# Substitutions in a minibinder against YjhB

The target is the ADP-ribose pyrophosphatase YjhB (NUDIX family) from Bacillota.

Target sequence: MDYIKVMRELIGDRPLLLVGTIVIAFKDDMILLQKRADIGVWGYPGGYMEIGETTEESAKREFKEETGLIANDIKLYGAFAGENRHYTYPNGHEVYCTDIVYTCFDFSQSDNAHDDEVTEVKWFPLNNLPKNIASSQKDIIEKFILEYRK

Starting binder sequence: MRKRVARAIAEFLRANEDTDEEELLEKVAAFLEDLLAEIEAEADPDDEEDVAVLKILRMLLDLAKDEDSKSRALNNMYMYAIFGDSGGEGRRRQ

Predicted starting complex, target first:
Amino acid sequence: MDYIKVMRELIGDRPLLLVGTIVIAFKDDMILLQKRADIGVWGYPGGYMEIGETTEESAKREFKEETGLIANDIKLYGAFAGENRHYTYPNGHEVYCTDIVYTCFDFSQSDNAHDDEVTEVKWFPLNNLPKNIASSQKDIIEKFILEYRK
Amino acid sequence: MRKRVARAIAEFLRANEDTDEEELLEKVAAFLEDLLAEIEAEADPDDEEDVAVLKILRMLLDLAKDEDSKSRALNNMYMYAIFGDSGGEGRRRQ
């Protein structure tokens, strides 16, 4: 079922509340980021939760689809919502996304190719992050770094 | 018109991929002012897509002019560049 399509048919262009999931993949003082298409912005692998999934299932599915990696052991990190996750799409549709964020320190290689959109997946040292991180995800990264360095 | 605007936003973002966020945020309002002026000059007021594009550009500029919301302007520019072809939210957030 295409949940978003069904909801738009029911509520029109009123704001839609969605749940997103994110995995902060971390190893050796590095985090894994994804570059979206040719627009030069970095962010976390993630996407919208589907009907019937647990948040863990959603996080692992999106991570695998976008990176080709299997997150073997994820731990709930936090939930992030509010105006910094208020998106207006080009057709005028509005979404408020609540991001459920996991950390993961243990990965396996998947047989599946990651998403065939023009994306780049790269590990960045915490002391040399790209400057162009999406602002809706930058607050999550900054919180993680601050807490890790304690 | 939507795809053209998405491409212009994407080019701006790509040209600034190494720019510090504070510096980038200072550039956003000027970029949007110039883009909005260009699109206003060419838009057909009877074309629903052109009207929708102008509405979104005006909203983005309003966000960009307020210190408390200019980060949201930038984030919505990313969304416009990513989803300009499809137009709306899909199964993936980004």

All structures and binding changes here are computational predictions, not measurements.

## The binder's tail and first helix

Candidate 1 makes Glu89→Trp in the binder's C-terminal tail, and its predicted hold on the target is looser. Glutamate forms a salt bridge with target Arg8, hydrogen-bonds to His93 and rests against Ile4, Tyr89 and Val95. Tryptophan keeps only Ile4, and binder Gly87 loses its backbone pairing with target Asn91. Bulk seems a poor replacement for this polar network. The starting design remains the template, the best design so far.

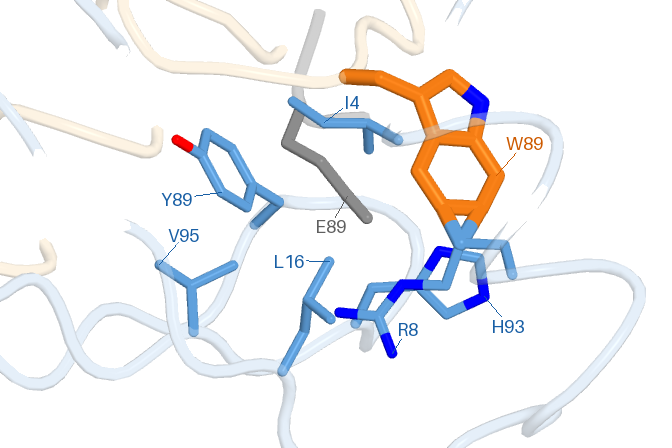
Glu89→Trp, with the old side chain gray, the new one orange, and target residues including Ile4, Arg8 and His93 blue. Dashes in these pictures mark polar contacts in a single prediction; a bond that most other predictions lack is treated as absent in the text.

With Leu13→Phe and Arg14→Leu in helix 1, recognition of the target is expected to improve. Leu13 only grazes target Ile39, whereas phenylalanine lies against both Ile39 and Val41. Leu14 gives up arginine's hydrogen bond to the target Asp38 backbone but still covers Asp38 and Ile39. Fuller burial of this hydrophobic patch may explain the gain, though neither substitution is tested alone. Both enter the template.

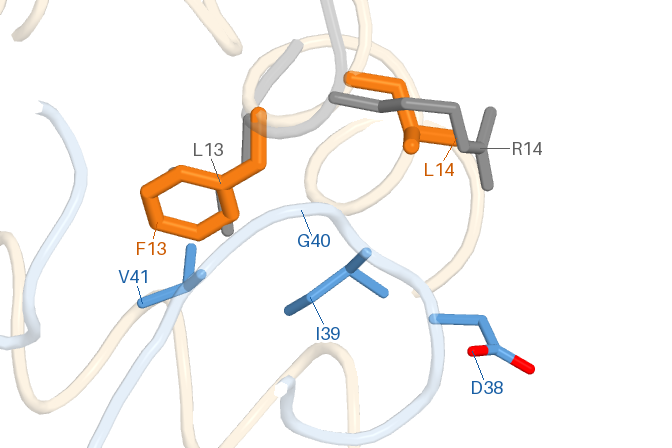
Leu13→Phe and Arg14→Leu beside target Asp38, Ile39, Gly40 and Val41.

Candidate 3 tries Leu14→Ala with Asn75→Arg in helix 4; binding drops, per the model. Alanine hardly reaches target Ile39. Arg75 keeps a hydrogen bond to target Asn84, but trades asparagine's contacts with Ser135 and Ser136 for bonds to the Glu83 and His86 backbones. Binder Glu21 also loses target Ser135 and Lys138. Either substitution could be responsible, and neither is kept.

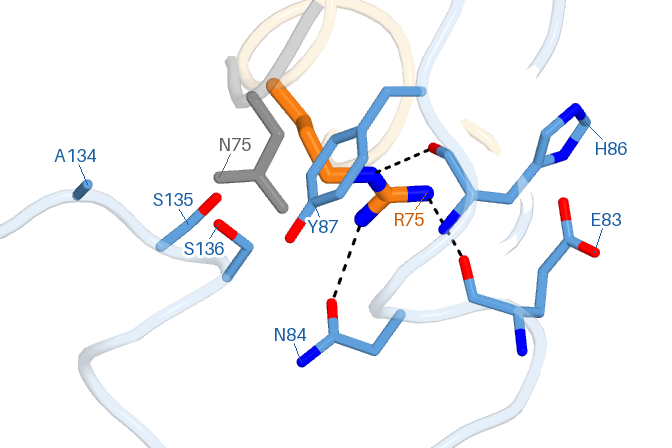
Asn75→Arg among target Glu83, Asn84, His86, Ser135 and Ser136.

Under Arg93→Phe in the tail, predicted affinity holds steady. Arginine lies against target Tyr48 and Cys97 and pairs with Asp99; phenylalanine meets target Tyr87 instead. Binder Arg91 and Arg92 also lose salt bridges, which suggests that this particular arrangement of the tail is dispensable. The template keeps Arg93.

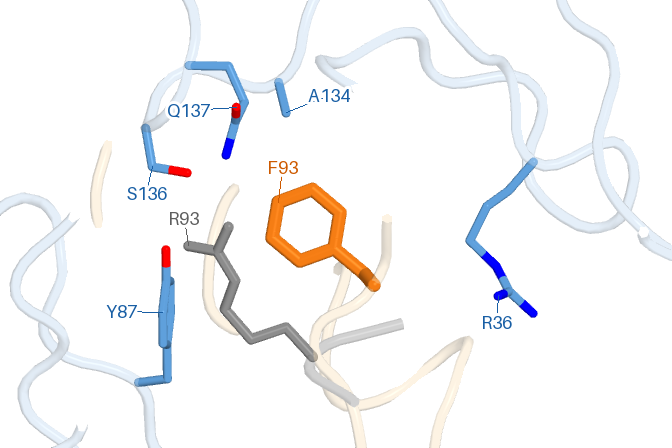
Arg93→Phe near target Arg36, Tyr87 and Ala134, with the old binder overlaid on the new pose.

## Around the target's Tyr87–Val95 segment and nearby loops

Candidate 5, Met79→Val in helix 4, is predicted to bind more tightly than the template. Both side chains sit against target Tyr87 and Tyr89, and binder Tyr78 now touches target Ala134. The shorter hydrophobic residue may let the helix settle better against the aromatic pair. Val79 is carried forward.

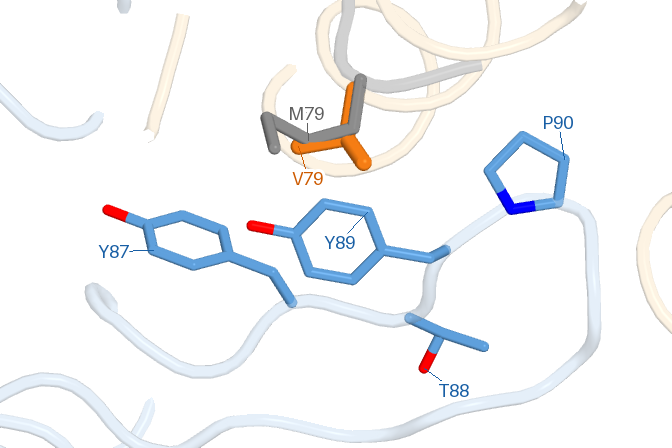
Met79→Val beside target Tyr87, Thr88, Tyr89 and Pro90.

Computationally, the binder carrying Arg91→Lys in its tail binds comparably to the template. Lysine preserves the backbone hydrogen bond with target Tyr48 and the salt bridge with Glu50. It also avoids arginine's close approach to the like-charged target Arg61, with no evident benefit. Arg91 stays.

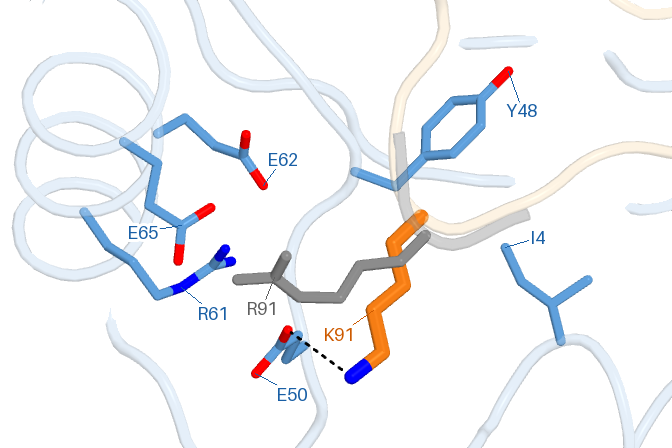
Arg91→Lys near target Tyr48, Glu50 and Arg61.

Candidate 7 combines Glu17→Gln, in the loop after helix 1, with Ala52→Thr in helix 3, and the modelled hold is tighter. Gln17 loses the salt bridge to target Lys35 but retains contact with Gly40 and a backbone hydrogen bond to Asn132. Thr52 reaches target Asn91, where alanine has no lasting contact, and binder Arg92 gains a salt bridge to target Asp116. The added contacts may outweigh the lost one, but the credit cannot be divided. Both substitutions join the template.

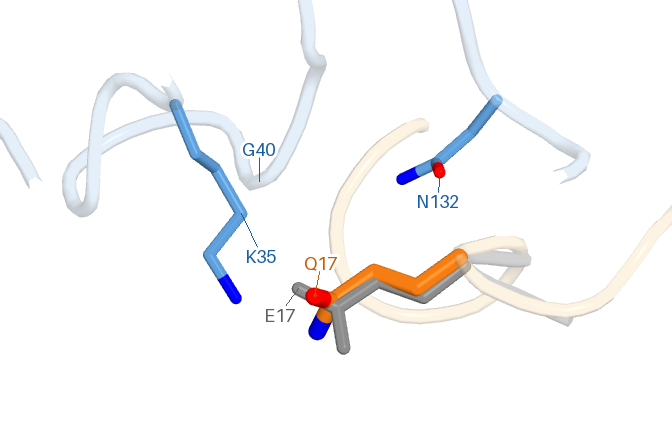
Glu17→Gln beside target Lys35, Gly40 and Asn132.

With Gly84→Val in helix 4 and Glu89→Tyr, recognition is expected to deteriorate sharply. Gly84 skims target Pro90, while valine finds no stable partner. The new tyrosine hydrogen-bonds to target Arg8 and His93 but cannot form a salt bridge, and binder Gly87 loses its bonds to target Asn91. As with tryptophan, the missing charge may matter, although valine could also disturb the path into the tail. Both are discarded.

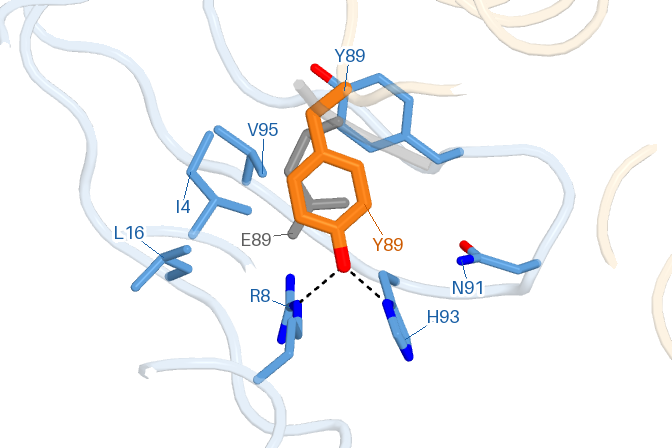
Glu89→Tyr among target Ile4, Arg8, Tyr89, Asn91 and His93.

## The target's Asp38–Val41 patch and Pro90

Candidate 9 tries Leu14→Asp; computed binding falls. Leucine covers target Asp38 and Ile39, whereas aspartate makes no persistent contact, and binder Phe13 loses target Val41. A carboxylate probably suits neither the acidic Asp38 nor the hydrophobic Ile39. Leu14 stays.

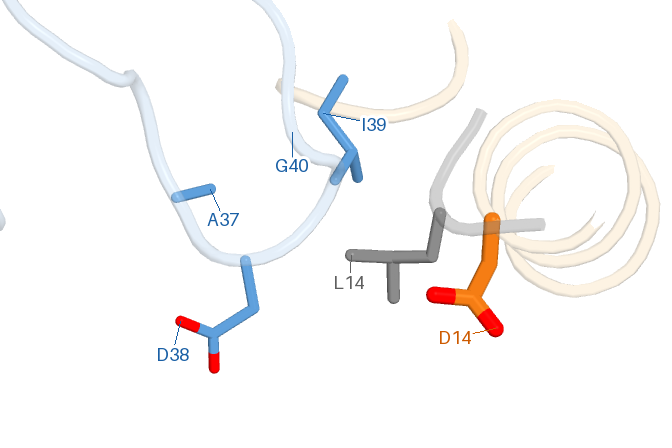
Leu14→Asp beside target Ala37, Asp38, Ile39 and Gly40.

Under Arg2→Asp in helix 1, predicted affinity goes down steeply. The long arginine side chain leans on target Pro90, and aspartate loses that contact. Binder Arg91, Arg92 and Arg93 also shed contacts with target Tyr48, Asp116 and Cys97, respectively. Shortening or charge reversal may contribute, but the contacts do not explain so large a drop. Arg2 is retained.

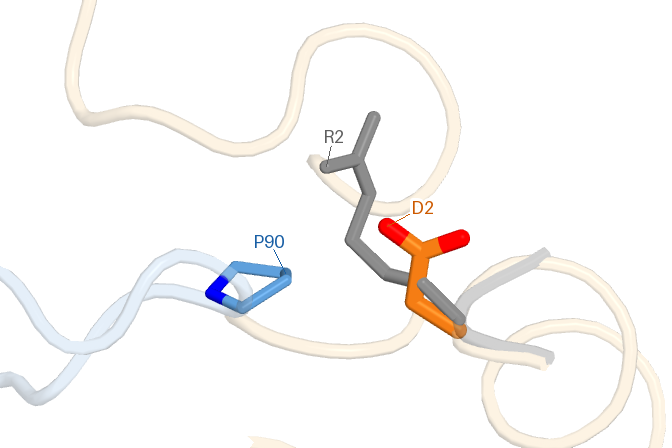
Arg2→Asp beside target Pro90.

Candidate 11, Phe83→Ile in helix 4 with Arg93→Gln, is predicted to bind more loosely than the template. Isoleucine still meets target Tyr89 and Pro90. Gln93 leaves target Tyr48, Cys97 and Asp99 to hydrogen-bond with Arg36 and Glu117, while the neighbouring binder arginines lose salt bridges. Similar tail losses are tolerated with Arg93→Phe, so the cause is unclear. The template is unchanged.

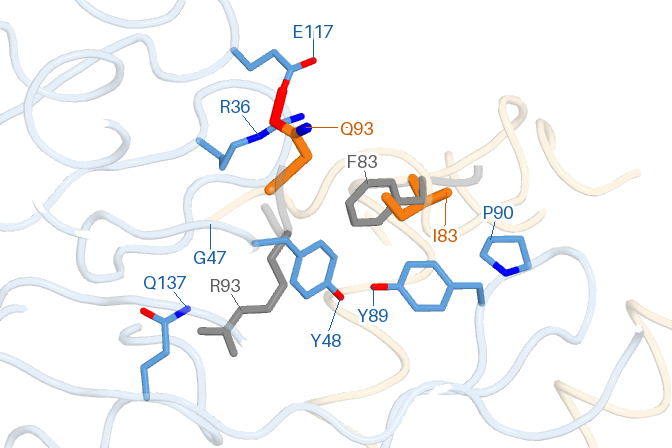
Phe83→Ile and Arg93→Gln with target Arg36, Tyr48, Tyr89, Pro90 and Glu117.

Computationally, the binder carrying Gln17→Leu and Tyr80→His compares very unfavorably with the template. Leu17 only brushes target Gly40 and loses the backbone hydrogen bond to Asn132, and binder Leu14 slips off target Asp38. His80, in helix 4, keeps target Pro90 and adds a bond to the Thr88 backbone. The local losses cluster around position 17, but histidine cannot be cleared. Neither is adopted.

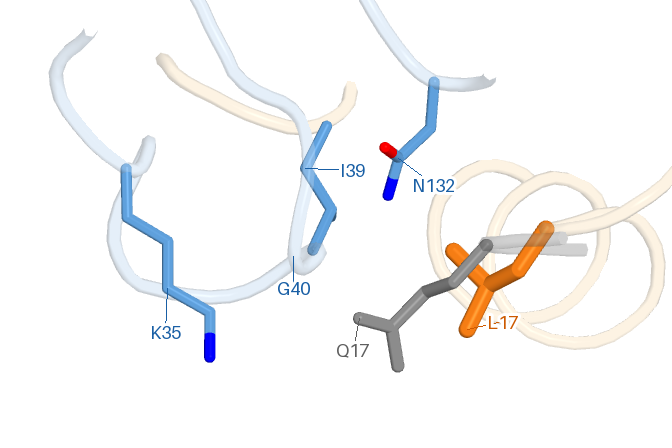
Gln17→Leu near target Lys35, Ile39, Gly40 and Asn132.

Candidate 13 makes Tyr78→Glu in helix 4, and the predicted hold is neither tighter nor looser. Tyrosine contacts target Val41 and Ala134; glutamate contacts Ile39 and Ala134 and hydrogen-bonds to the Ser135 backbone. Binder Ser71, Leu74 and Asn75 also gain contacts with that serine, perhaps offsetting the lost ring. Tyr78 stays.

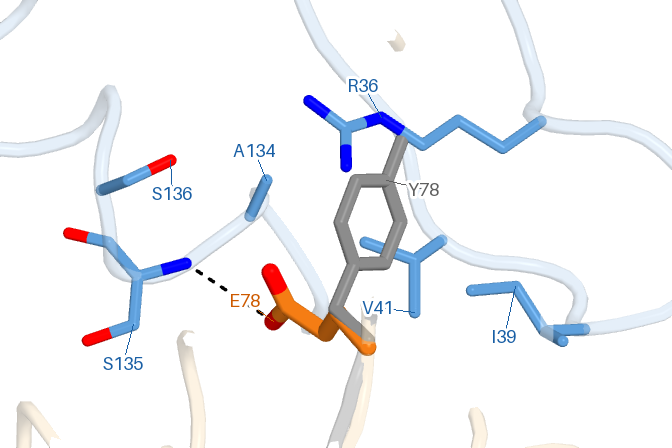
Tyr78→Glu among target Ile39, Val41, Ala134 and Ser135.

With Leu14→Val, recognition is expected to deteriorate. Valine keeps target Ile39 but no longer covers Asp38, and binder Gln17 loses target Gly40. Alongside the aspartate result, this suggests that position 14 needs reach as well as hydrophobicity. The template keeps leucine.

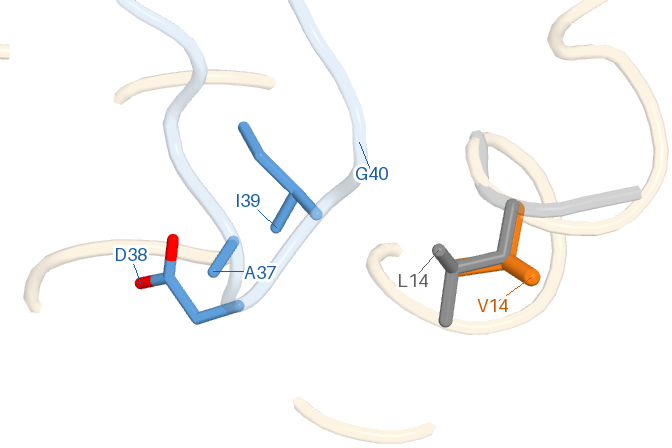
Leu14→Val beside target Ala37, Asp38, Ile39 and Gly40.

## Helix 4 aromatics and the adjoining tail

Candidate 15 tries Tyr80→Phe with Arg91→Asn; binding holds steady, per the model. Phenylalanine rests on target Pro90 as tyrosine does. Asn91 abandons arginine's backbone bond to target Tyr48 and its salt bridges with Glu50, Glu62 and Glu65, while escaping the nearby Arg61. Those charge pairs may add little overall, unless Phe80 compensates. Neither substitution is kept.

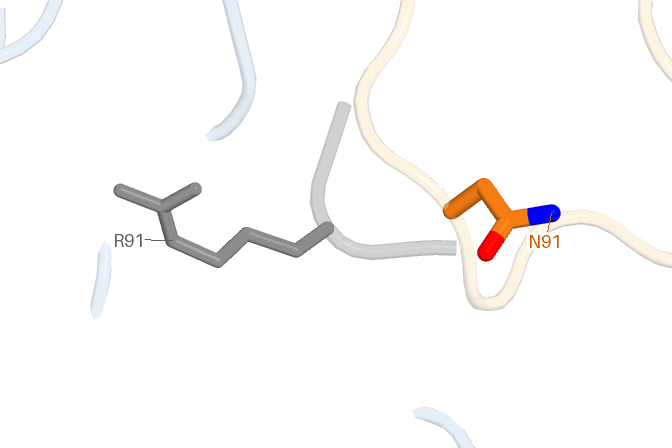
Arg91→Asn, with the old binder overlaid on the new pose and no target residue near enough to draw.

Under Ser71→His and Phe83→Trp, both in helix 4, computed affinity is about the same. Histidine, like serine, only skirts target Asn84 and Ser135. Tryptophan covers the same target Tyr89 and Pro90 as phenylalanine, so the larger ring finds no new partner. The template stands.

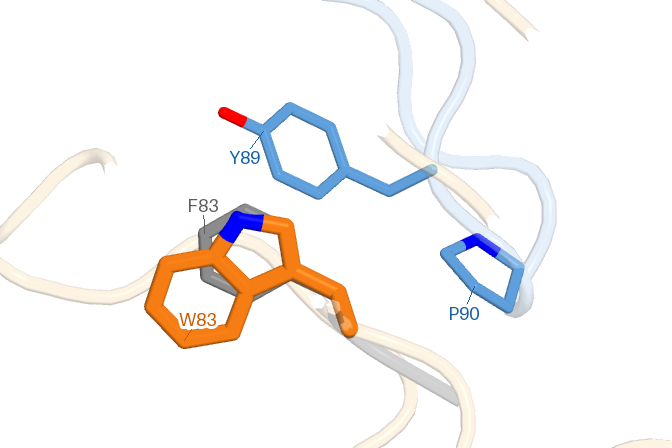
Phe83→Trp beside target Tyr89 and Pro90.

Candidate 17, Ser71→His with Phe83→Ala, is predicted to be on par with the template. His71 remains peripheral, and alanine keeps target Pro90 but loses Tyr89. Other contacts shift: binder Ile82 leaves target Ile39, while binder Gln94 gains target Arg36 and Gly46. A ring at position 83 appears unnecessary, at least alongside His71. Neither substitution is carried forward.

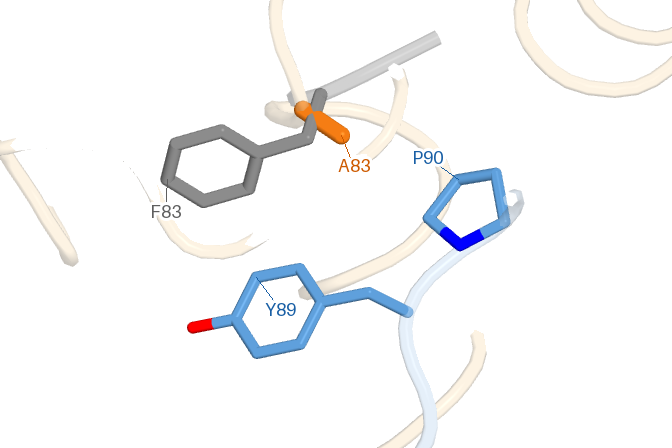
Phe83→Ala beside target Tyr89 and Pro90.

Computationally, the binder carrying Tyr80→Trp and Gln94→Tyr binds far less favorably than the template. Trp80 stays on target Pro90. At the tail's tip, tyrosine exchanges glutamine's hydrogen bonds to the target Tyr44 backbone and Gln137 for a bond to Ser136 and packing against Tyr87 and Ala134. Added bulk at either site or the lost polar bonds could be at fault. Both are discarded.

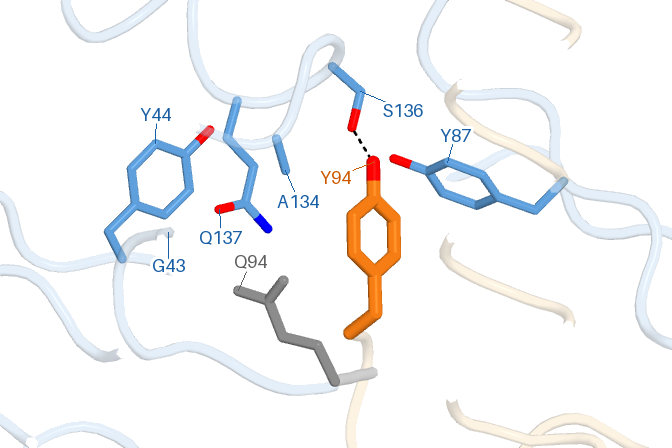
Gln94→Tyr among target Tyr44, Tyr87, Ala134, Ser136 and Gln137.

## The whole interface

The best design is candidate 7, which carries Leu13→Phe, Arg14→Leu, Glu17→Gln, Ala52→Thr and Met79→Val. It is predicted to bind far better than the start, through a confidently modelled interface.

Final binder sequence: MRKRVARAIAEFFLANQDTDEEELLEKVAAFLEDLLAEIEAEADPDDEEDVTVLKILRMLLDLAKDEDSKSRALNNMYVYAIFGDSGGEGRRRQ

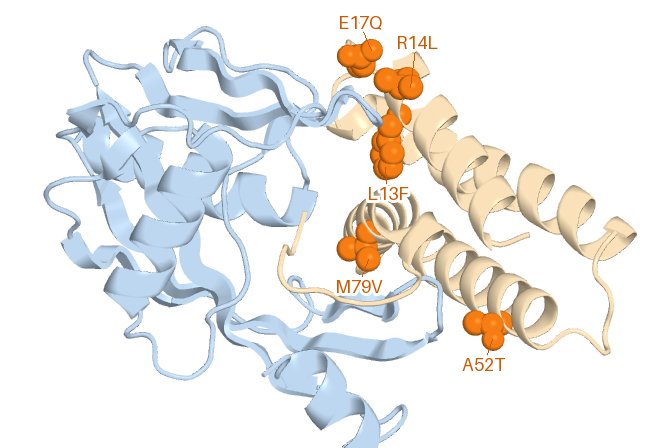
The final complex, with the target pale blue, the binder pale orange and side chains that differ from the start as orange spheres.

The predictions favor well-fitted hydrophobic side chains on two target surfaces. Binder Phe13 and Leu14 cover the target's Asp38–Val41 patch, where leucine outperforms both valine and aspartate at position 14. Against target Tyr87 and Tyr89, compact Val79 outperforms methionine, the only gain traced to a single substitution.

Around these surfaces, they favor keeping binder Arg2 on target Pro90 and an acidic Glu89 against target Arg8 and His93. The neutral polar residues Gln17 and Thr52, beside target Gly40 and Asn91 respectively, are favored as a pair. Binder positions 71, 78, 83, 91 and 93 tolerate some replacements, and the tail arginines' salt bridges appear less important than they look.

The predictions argue against aspartate at position 2, short or acidic residues at 14, and aromatics at 89. They also disfavor Arg75, Val84, Leu17 with His80, Ile83 with Gln93, and Trp80 with Tyr94, although each appears only in a double substitution and none can be blamed alone.